Biochemist: The target is LptA, the periplasmic lipopolysaccharide transport protein from Gammaproteobacteria.

Its sequence is: MSCYWLALLLVWPAVASAELRLHVDKNRIGFVQAYLENAGDAPLTVVTGNLRYQQQGDRVEIVPEQPVWSRSDGDVLLKGSLLTYAPVTLRPGEITFLQNPNIRVVAKEVVYTIPENWAALQGTWSGSTSVSLKLR

The starting minibinder is: MRFTEAEARRLQNALNRVVERSARPKGPVSEEAQRELDRIIINAVARRYGITRREGREILRAAEREDLFNFEEFNDIAEREYRRIMRRRR

Here is the predicted structure of the unmutated complex.
């Protein structure tokens, strides 16, 4: 009976291998680059532009700008045009660079987060992916 | 005398397109891609300063010996090396 549990686990991972990886490094002329890799086995739609970079200590958070409508009873998240976020559909193994990265070389962790509620409005990948690094 | 922000952005975009065509984040880019990256940088430097490609390569080699923090340091090195090259031409 125990062998069937291992077989179920193997089947499960093989079916659900949709994975987005964040990479951050310096190029040969000192630009800090941030790029996404589709390390899974299914196409992913990601956003690469209109991103906000928030430094919190030695951690940088990358999130899409979220336009809101300010009302007397609170803010309402607006559905913006997806095209203003420079969407890219990545096939397995493909990469794409984030536009205008703002990452200081002292950063030790960078996180790319697409909130679920935002992604539901835009029809993109949602989740969070991070990388630990020492750029210098 | 320095790369402007717009020039730096165009240069970065050109380098990124070469890397994206490689589409292999695991392992080093091919030697062909490395030569293309070199060519793009050398041509940009040579054009910016009105110097030869050989002299632009000298600048790239000088910058490669540094552990750059950012592009502003590349700009500083390129300007320094340009002055050295002009003095040598006397």
């Amino acid at each position: 009976m125990s062998c069937y549990w291992l077989a179920l686990l193997l089947v499960w991972p093989a079916v659900a291998s949709a994975e987005l990886r964040l990479h951050v490094d310096k190029n040969r002329i000192g630009f800090v680059q941030a790029y996404l890799e589709n390390a899974g086995d299914a196409p992913l739609t990601v956003v690469t532009g209109n991103l906000r970079y928030q430094q919190q200590g030695d951690r940088v958070e990358i999130v899409p700008e979220q336009p809101v409508w300010s009302r007397s009873d609170g803010d309402v998240l607006l559905k913006g045009s997806l095209l203003t976020y420079a969407p890219v559909t990545l096939r397995p193994g493909e990469i794409t660079f984030l536009q205008n990265p703002n990452i200081r070389v002292v950063a030790k962790e960078v996180v790319y987060t697409i909130p679920e509620n935002w992604a539901a409005l835009q029809g993109t990948w949602s989740g969070s992916t991070s990388v630990s690094l020492k750029l210098r | 005398m320095r790369f402007t922000e717009a020039e730096a952005r165009r240069l970065q975009n050109a380098l990124n397109r070469v890397v994206e065509r490689s589409a292999r984040p695991k392992g080093p880019v091919s030697e062909e891609a490395q030569r293309e990256l070199d060519r793009i940088i050398i041509n940009a430097v040579a054009r910016r300063y009105g110097i030869t490609r050989r002299e632009g390569r000298e600048i790239l080699r000088a910058a490669e010996r540094e552990d750059l923090f950012n592009f502003e340091e590349f700009n500083d090195i390129a300007e320094r090396e340009y002055r050295r090259i002009m003095r040598r031409r006397r």

Structural biologist: All the structures and outcomes here are computed predictions, with no experimental measurement behind them.

Biochemist: In the first round, how does the binder's Phe71→Ile variant fare against the target, compared with the starting design?

Structural biologist: It is predicted to fare worse. Phe71, in helix 4, lies against the target's Ile29 and Phe31; with isoleucine, the binder cannot be placed reliably. A smaller, branched side chain probably cannot cover both residues as the ring does. The start remains the parent sequence.

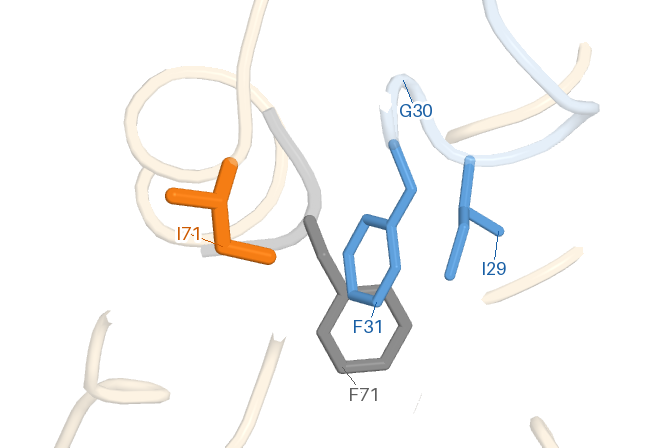
Phe71→Ile beside the target's Ile29, Gly30 and Phe31, with the old side chain gray, the new one orange and target residues blue. Only one of the repeated predictions is pictured each time, with dashes for its possible hydrogen bonds; the text counts only contacts that most of the models share.

Biochemist: Gain, loss or no change from Glu20→Lys?

Structural biologist: A predicted loss, so it is dropped. Glu20, in helix 1, rests on the target's Phe97 and hydrogen-bonds to its backbone. Lysine reverses the charge and cannot accept a hydrogen bond, which may be why the binding arrangement becomes uncertain.

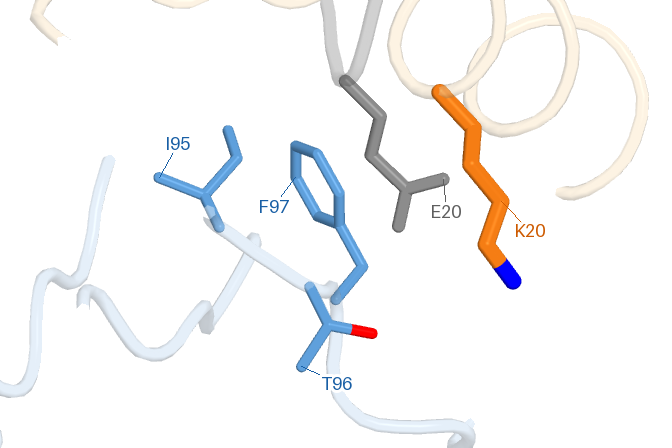
Glu20→Lys with the target's Ile95, Thr96 and Phe97.

Biochemist: Does Pro25→Gly weaken or strengthen binding?

Structural biologist: Neither; predicted binding is about steady, and the parent sequence stays. Pro25, at the end of helix 1, touches the target's Ile95, whereas glycine makes no lasting contact. That contact seems to contribute little.

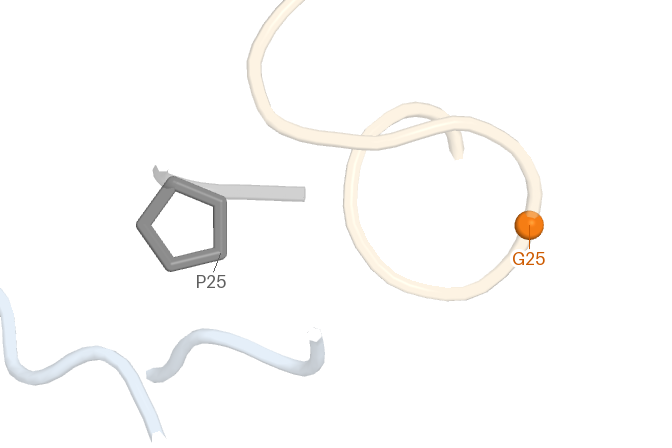
Pro25→Gly, with the old binder laid onto the new pose.

Biochemist: Would Asn70→Ser strengthen the binder's grip?

Structural biologist: Yes, the predicted gain is large, and this becomes the parent sequence. Asn70, in the loop before helix 4, only grazes the target's Ile29 and Gly30. Ser70 forms a backbone-to-backbone hydrogen bond with Gly30, so the smaller side chain plausibly lets the loop settle against the target's strand. Elsewhere, the binder's Glu20 gains a hydrogen bond to target Thr96, and its Phe69 meets target Leu135.

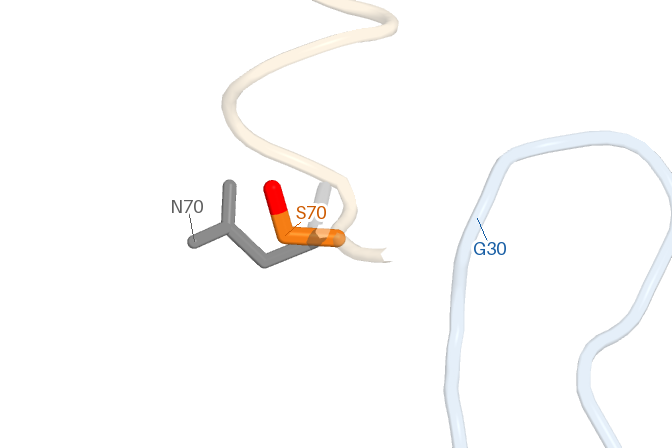
Asn70→Ser beside the target's Gly30.

Biochemist: How does Leu15→Met + Glu20→Trp compare with that parent sequence?

Structural biologist: It fares worse in the predictions and is not kept. In helix 1, Met15 retains leucine's contact with the target's Ile29 and adds Phe31. Trp20 gives up glutamate's hydrogen bonds to target Thr96 and Phe97, lying instead against Thr48, Ala86 and Gln99. The binder shifts, and its Asn16 loses hold of target Gln33 and Phe97. The bulky tryptophan may force that movement, but the two substitutions are not separated.

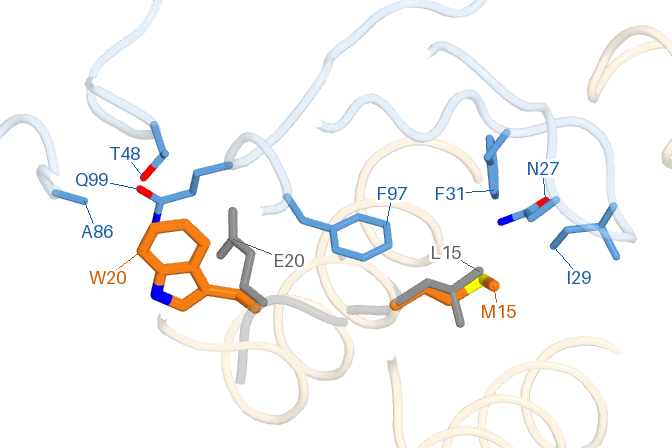
Leu15→Met + Glu20→Trp, with the old binder laid onto the new pose, near target residues including Ile29, Phe31, Thr48, Ala86, Phe97 and Gln99.

Biochemist: Is Ser70→Asp a gain, a loss or no change?

Structural biologist: A computed loss, so Ser70 stays. Aspartate only brushes the target, and the backbone hydrogen bond with target Gly30 passes to the binder's Phe71. The binder's Phe69 gains a backbone hydrogen bond to target Lys26, while its Asp67 loses the salt bridge to that lysine. Aspartate, like the similarly sized asparagine, appears to suit this loop less well than serine.

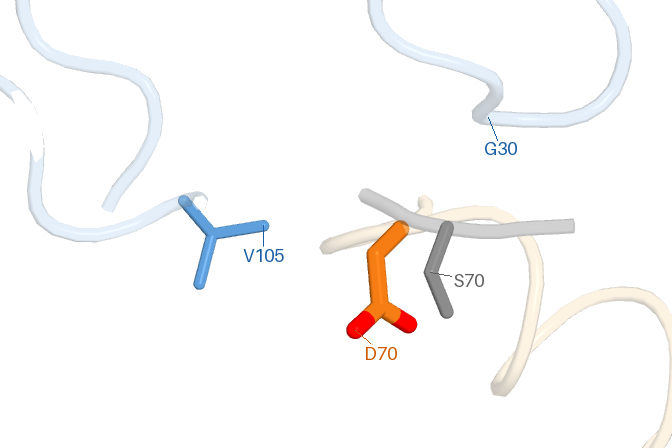
Ser70→Asp with the target's Gly30 and Val105.

Biochemist: Does Glu20→Val + Gln34→Glu weaken or strengthen binding?

Structural biologist: It strengthens predicted binding, and both substitutions enter the parent sequence. Val20 loses glutamate's hydrogen bonds but offers a nonpolar surface to the target's Phe97. In helix 2, Gln34 scarcely reaches target Arg28, whereas the negatively charged Glu34 forms a salt bridge with it. The binder's Leu37 also meets that arginine, while its Ala23 leaves target Ile95. Either substitution, or both, could account for the gain.

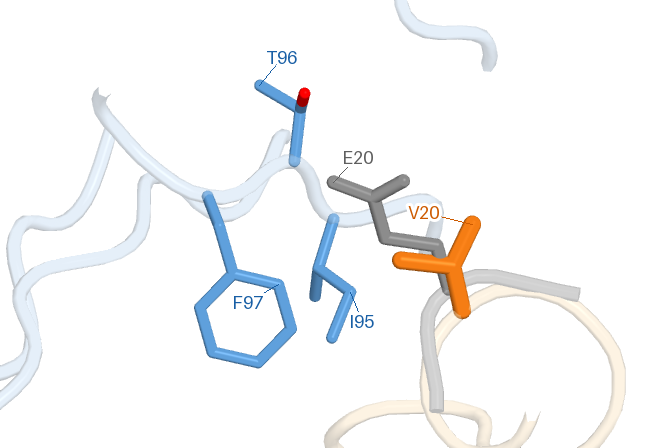
Glu20→Val with the target's Ile95, Thr96 and Phe97.

Biochemist: Would Pro25→His tighten the grip on the target?

Structural biologist: Yes, it strengthens modelled binding and is carried forward. Proline here touches the target's Glu37 and Ile95, while histidine has no consistent partner, although the binder's Ala23 regains Ile95. The contacts do not really explain the improvement, and removing proline with glycine made little difference in the starting design.

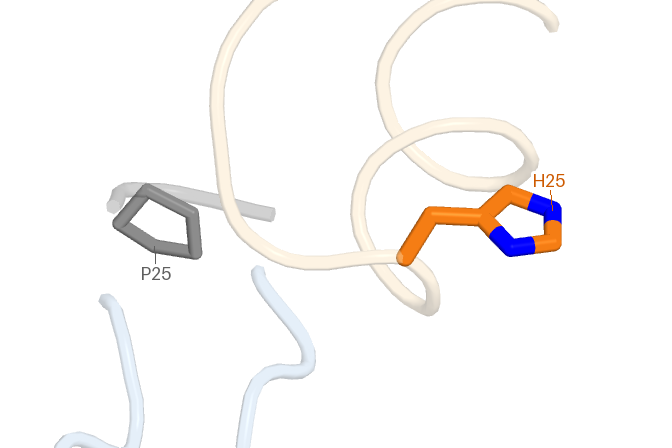
Pro25→His, with the old binder superimposed on the new pose.

Biochemist: How does Ile41→Val + Asp67→Gly fare?

Structural biologist: Far worse, by prediction, so neither is kept. Val41, in helix 2, still contacts the target's Arg28 and Ile29, and the binder's Ala8 gains target Phe31. In the loop, however, Gly67 loses aspartate's salt bridge to target Lys26. The missing charge and a more flexible loop are plausible causes, though valine's smaller surface may also matter.

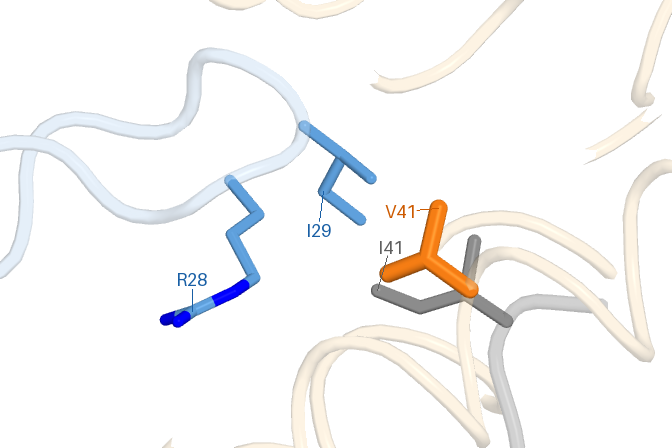
Ile41→Val beside the target's Arg28 and Ile29.

Biochemist: Gain, loss or no change from Ile41→Asn alone?

Structural biologist: A large predicted loss, and Ile41 stays. Isoleucine sits against the target's Arg28 and Ile29, but the asparagine variant has no dependable placement. A polar amide is probably a poor partner for Ile29 and the arginine's hydrocarbon stem.

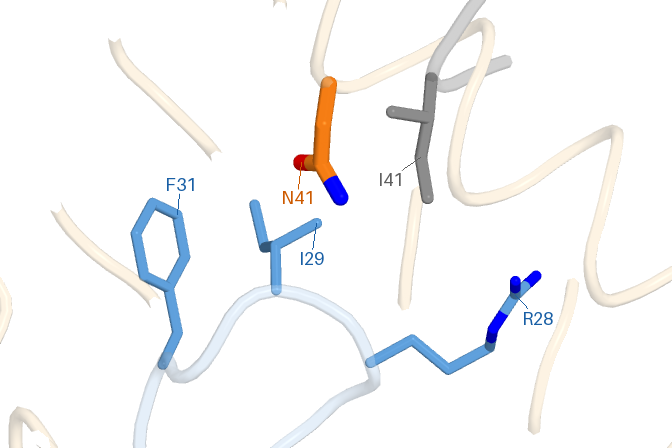
Ile41→Asn with the target's Arg28, Ile29 and Phe31.

Biochemist: Does Val20→Ala weaken or strengthen binding?

Structural biologist: It greatly weakens predicted binding, so valine is retained. Ala20 touches the target's Ile95 in place of Phe97. Further along helix 1, Gln12 loses its hydrogen bond and packing with target Gln33, while Ala8 gains target Phe31. A lone methyl group seems too short to support the helix against Phe97.

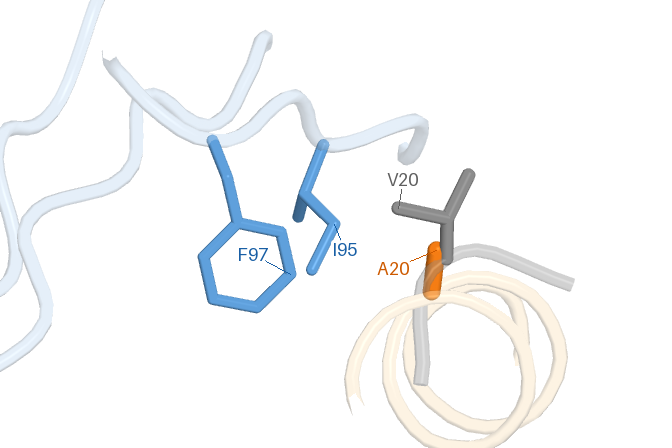
Val20→Ala with the target's Ile95 and Phe97.

Biochemist: Would Leu11→Phe + Leu37→Ala strengthen the grip?

Structural biologist: No, the expected grip is much weaker, and the pair is discarded. Leu11, in helix 1, contacts the target's Ile29, while Leu37, in helix 2, now only skims target Arg28. The variant's position on the target is uncertain. Phenylalanine may crowd Ile29, or alanine may remove support within the binder; this round cannot distinguish them.

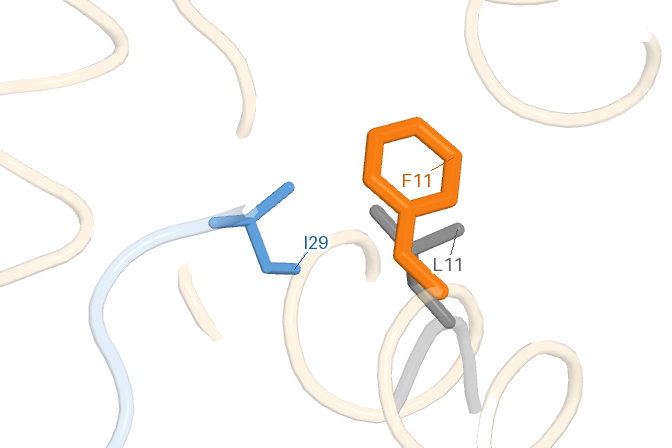
Leu11→Phe beside the target's Ile29.

Biochemist: How does Ala8→Glu + Leu68→Ile fare relative to the parent sequence?

Structural biologist: It is predicted to fare far worse and is set aside. Glu8, in helix 1, presses against the target's Phe31, which alanine hardly reaches. In the loop, Ile68 keeps leucine's backbone hydrogen bond to target Lys26 and its contacts with Ile29 and Gly30. The binder's Gln12 loses target Gln33, while its Phe69 gains target Val105. A charge against the aromatic ring could be costly, as could different branching in the loop, but neither is isolated.

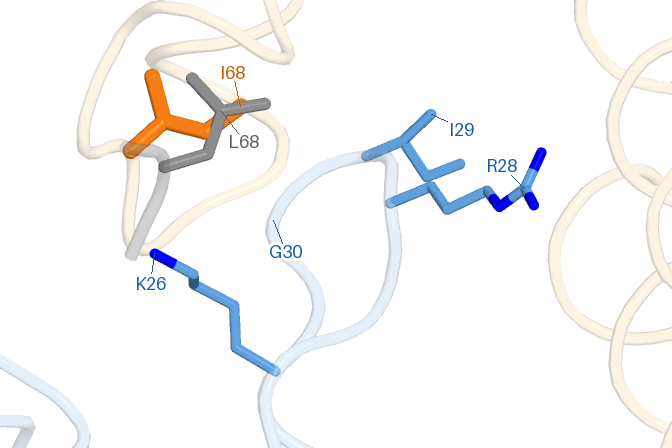
Leu68→Ile with the target's Lys26, Arg28, Ile29 and Gly30.

Biochemist: Does Val20→Phe + Leu37→Gln bring a gain, a loss or no change?

Structural biologist: A large computed loss, leaving the parent sequence unchanged. Phe20 only grazes the target's Thr96 and Phe97, and Gln37, like leucine, makes marginal contact. The binder shifts: its Glu64 and Phe69 gain contacts with target Arg28 and Val105, respectively, but its Gln12 and Asn16 lose their hydrogen bonds to target Gln33. Together with the tryptophan variant, this suggests that large rings fit poorly at position 20, although each comes with a second substitution.

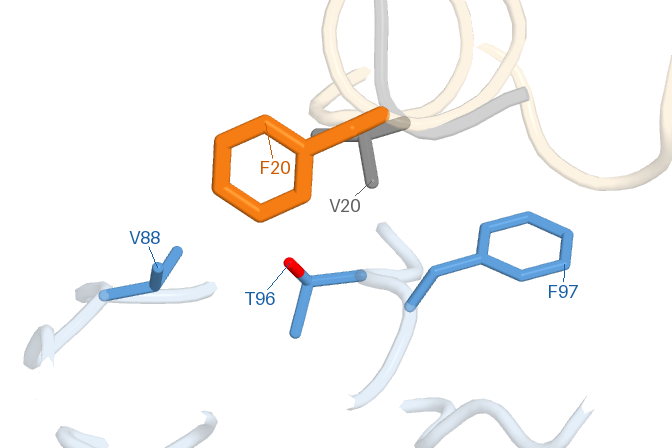
Val20→Phe, with the old binder laid onto the new pose, near the target's Val88, Thr96 and Phe97.

Biochemist: On the present parent sequence, does Phe71→Ile weaken or strengthen binding?

Structural biologist: It sharply weakens modelled binding, so Phe71 stays. Once again, replacing the ring that spans the target's Ile29 and Phe31 leaves no trustworthy arrangement. The gains elsewhere apparently cannot compensate.

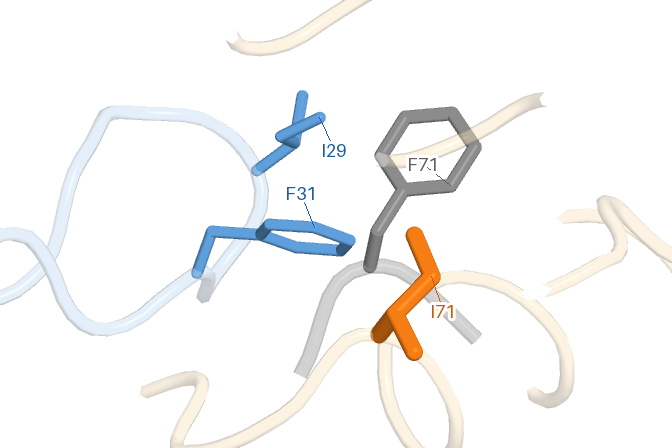
Phe71→Ile beside the target's Ile29 and Phe31.

Biochemist: Would Glu64→Gln strengthen the binder's hold?

Structural biologist: No, the predicted hold is far weaker, and glutamate stays. Either residue at this helix 3 position only brushes the target's Arg28, though the binder's Phe69 loses contact with target Lys26. The contacts do not explain so large a drop. Longer-range attraction between glutamate and this positive patch is one possibility.

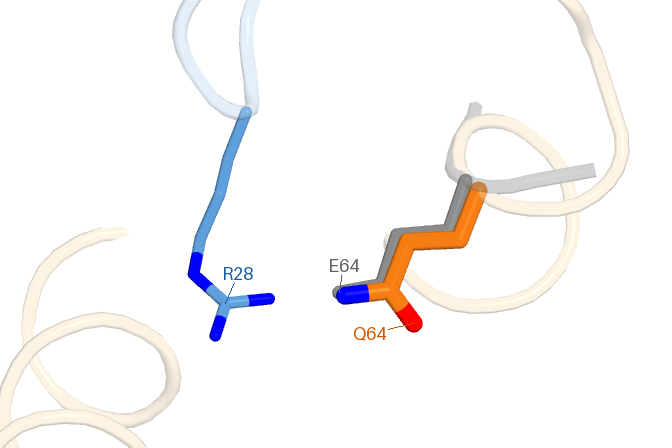
Glu64→Gln beside the target's Arg28.

Biochemist: Which design comes out best overall?

Structural biologist: The one carrying Glu20→Val + Pro25→His + Gln34→Glu + Asn70→Ser. It is predicted to fare far better than the start, with a confidently modelled interface.

Its sequence is: MRFTEAEARRLQNALNRVVVRSARHKGPVSEEAERELDRIIINAVARRYGITRREGREILRAAEREDLFSFEEFNDIAEREYRRIMRRRR

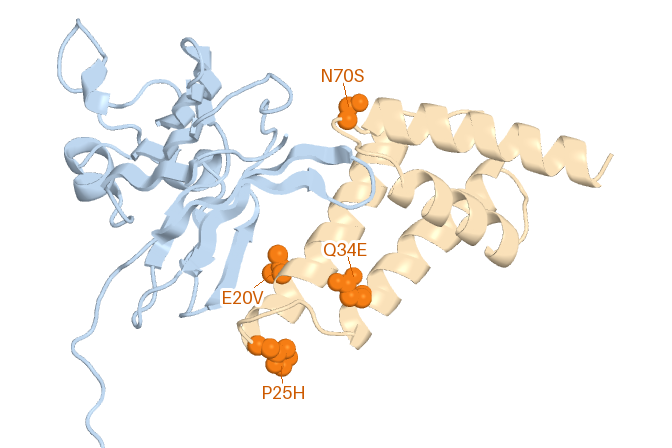
The whole final complex, with the target pale blue, the binder pale orange and side chains that differ from the start as orange spheres.

Biochemist: What does this target want from a binder?

Structural biologist: The predictions favor nonpolar side chains around the target's Ile29, supplied by the binder's Leu11, Leu15, Ile41, Leu68, Phe71 and Phe74, with the Phe71 ring also covering target Phe31. Beside that cluster, they favor a small serine at binder position 70, whose backbone pairs with target Gly30.

They also favor acidic residues facing the target's positive charges: the binder's Glu34 and Asp38 pair with target Arg28, its Glu64 lies nearby, and its Asp67 pairs with target Lys26. Along helix 1, a medium-sized nonpolar Val20 joins Val19 on target Phe97, while the binder's Gln12 and Asn16 hydrogen-bond to target Gln33.

The single substitutions argue against isoleucine at binder position 71, asparagine at 41, aspartate or asparagine at 70, lysine or alanine at 20, and removing the charge at 64. Large rings at 11 or 20, glutamate at 8 and glycine at 67 also look unfavorable, but those predictions rest on paired substitutions.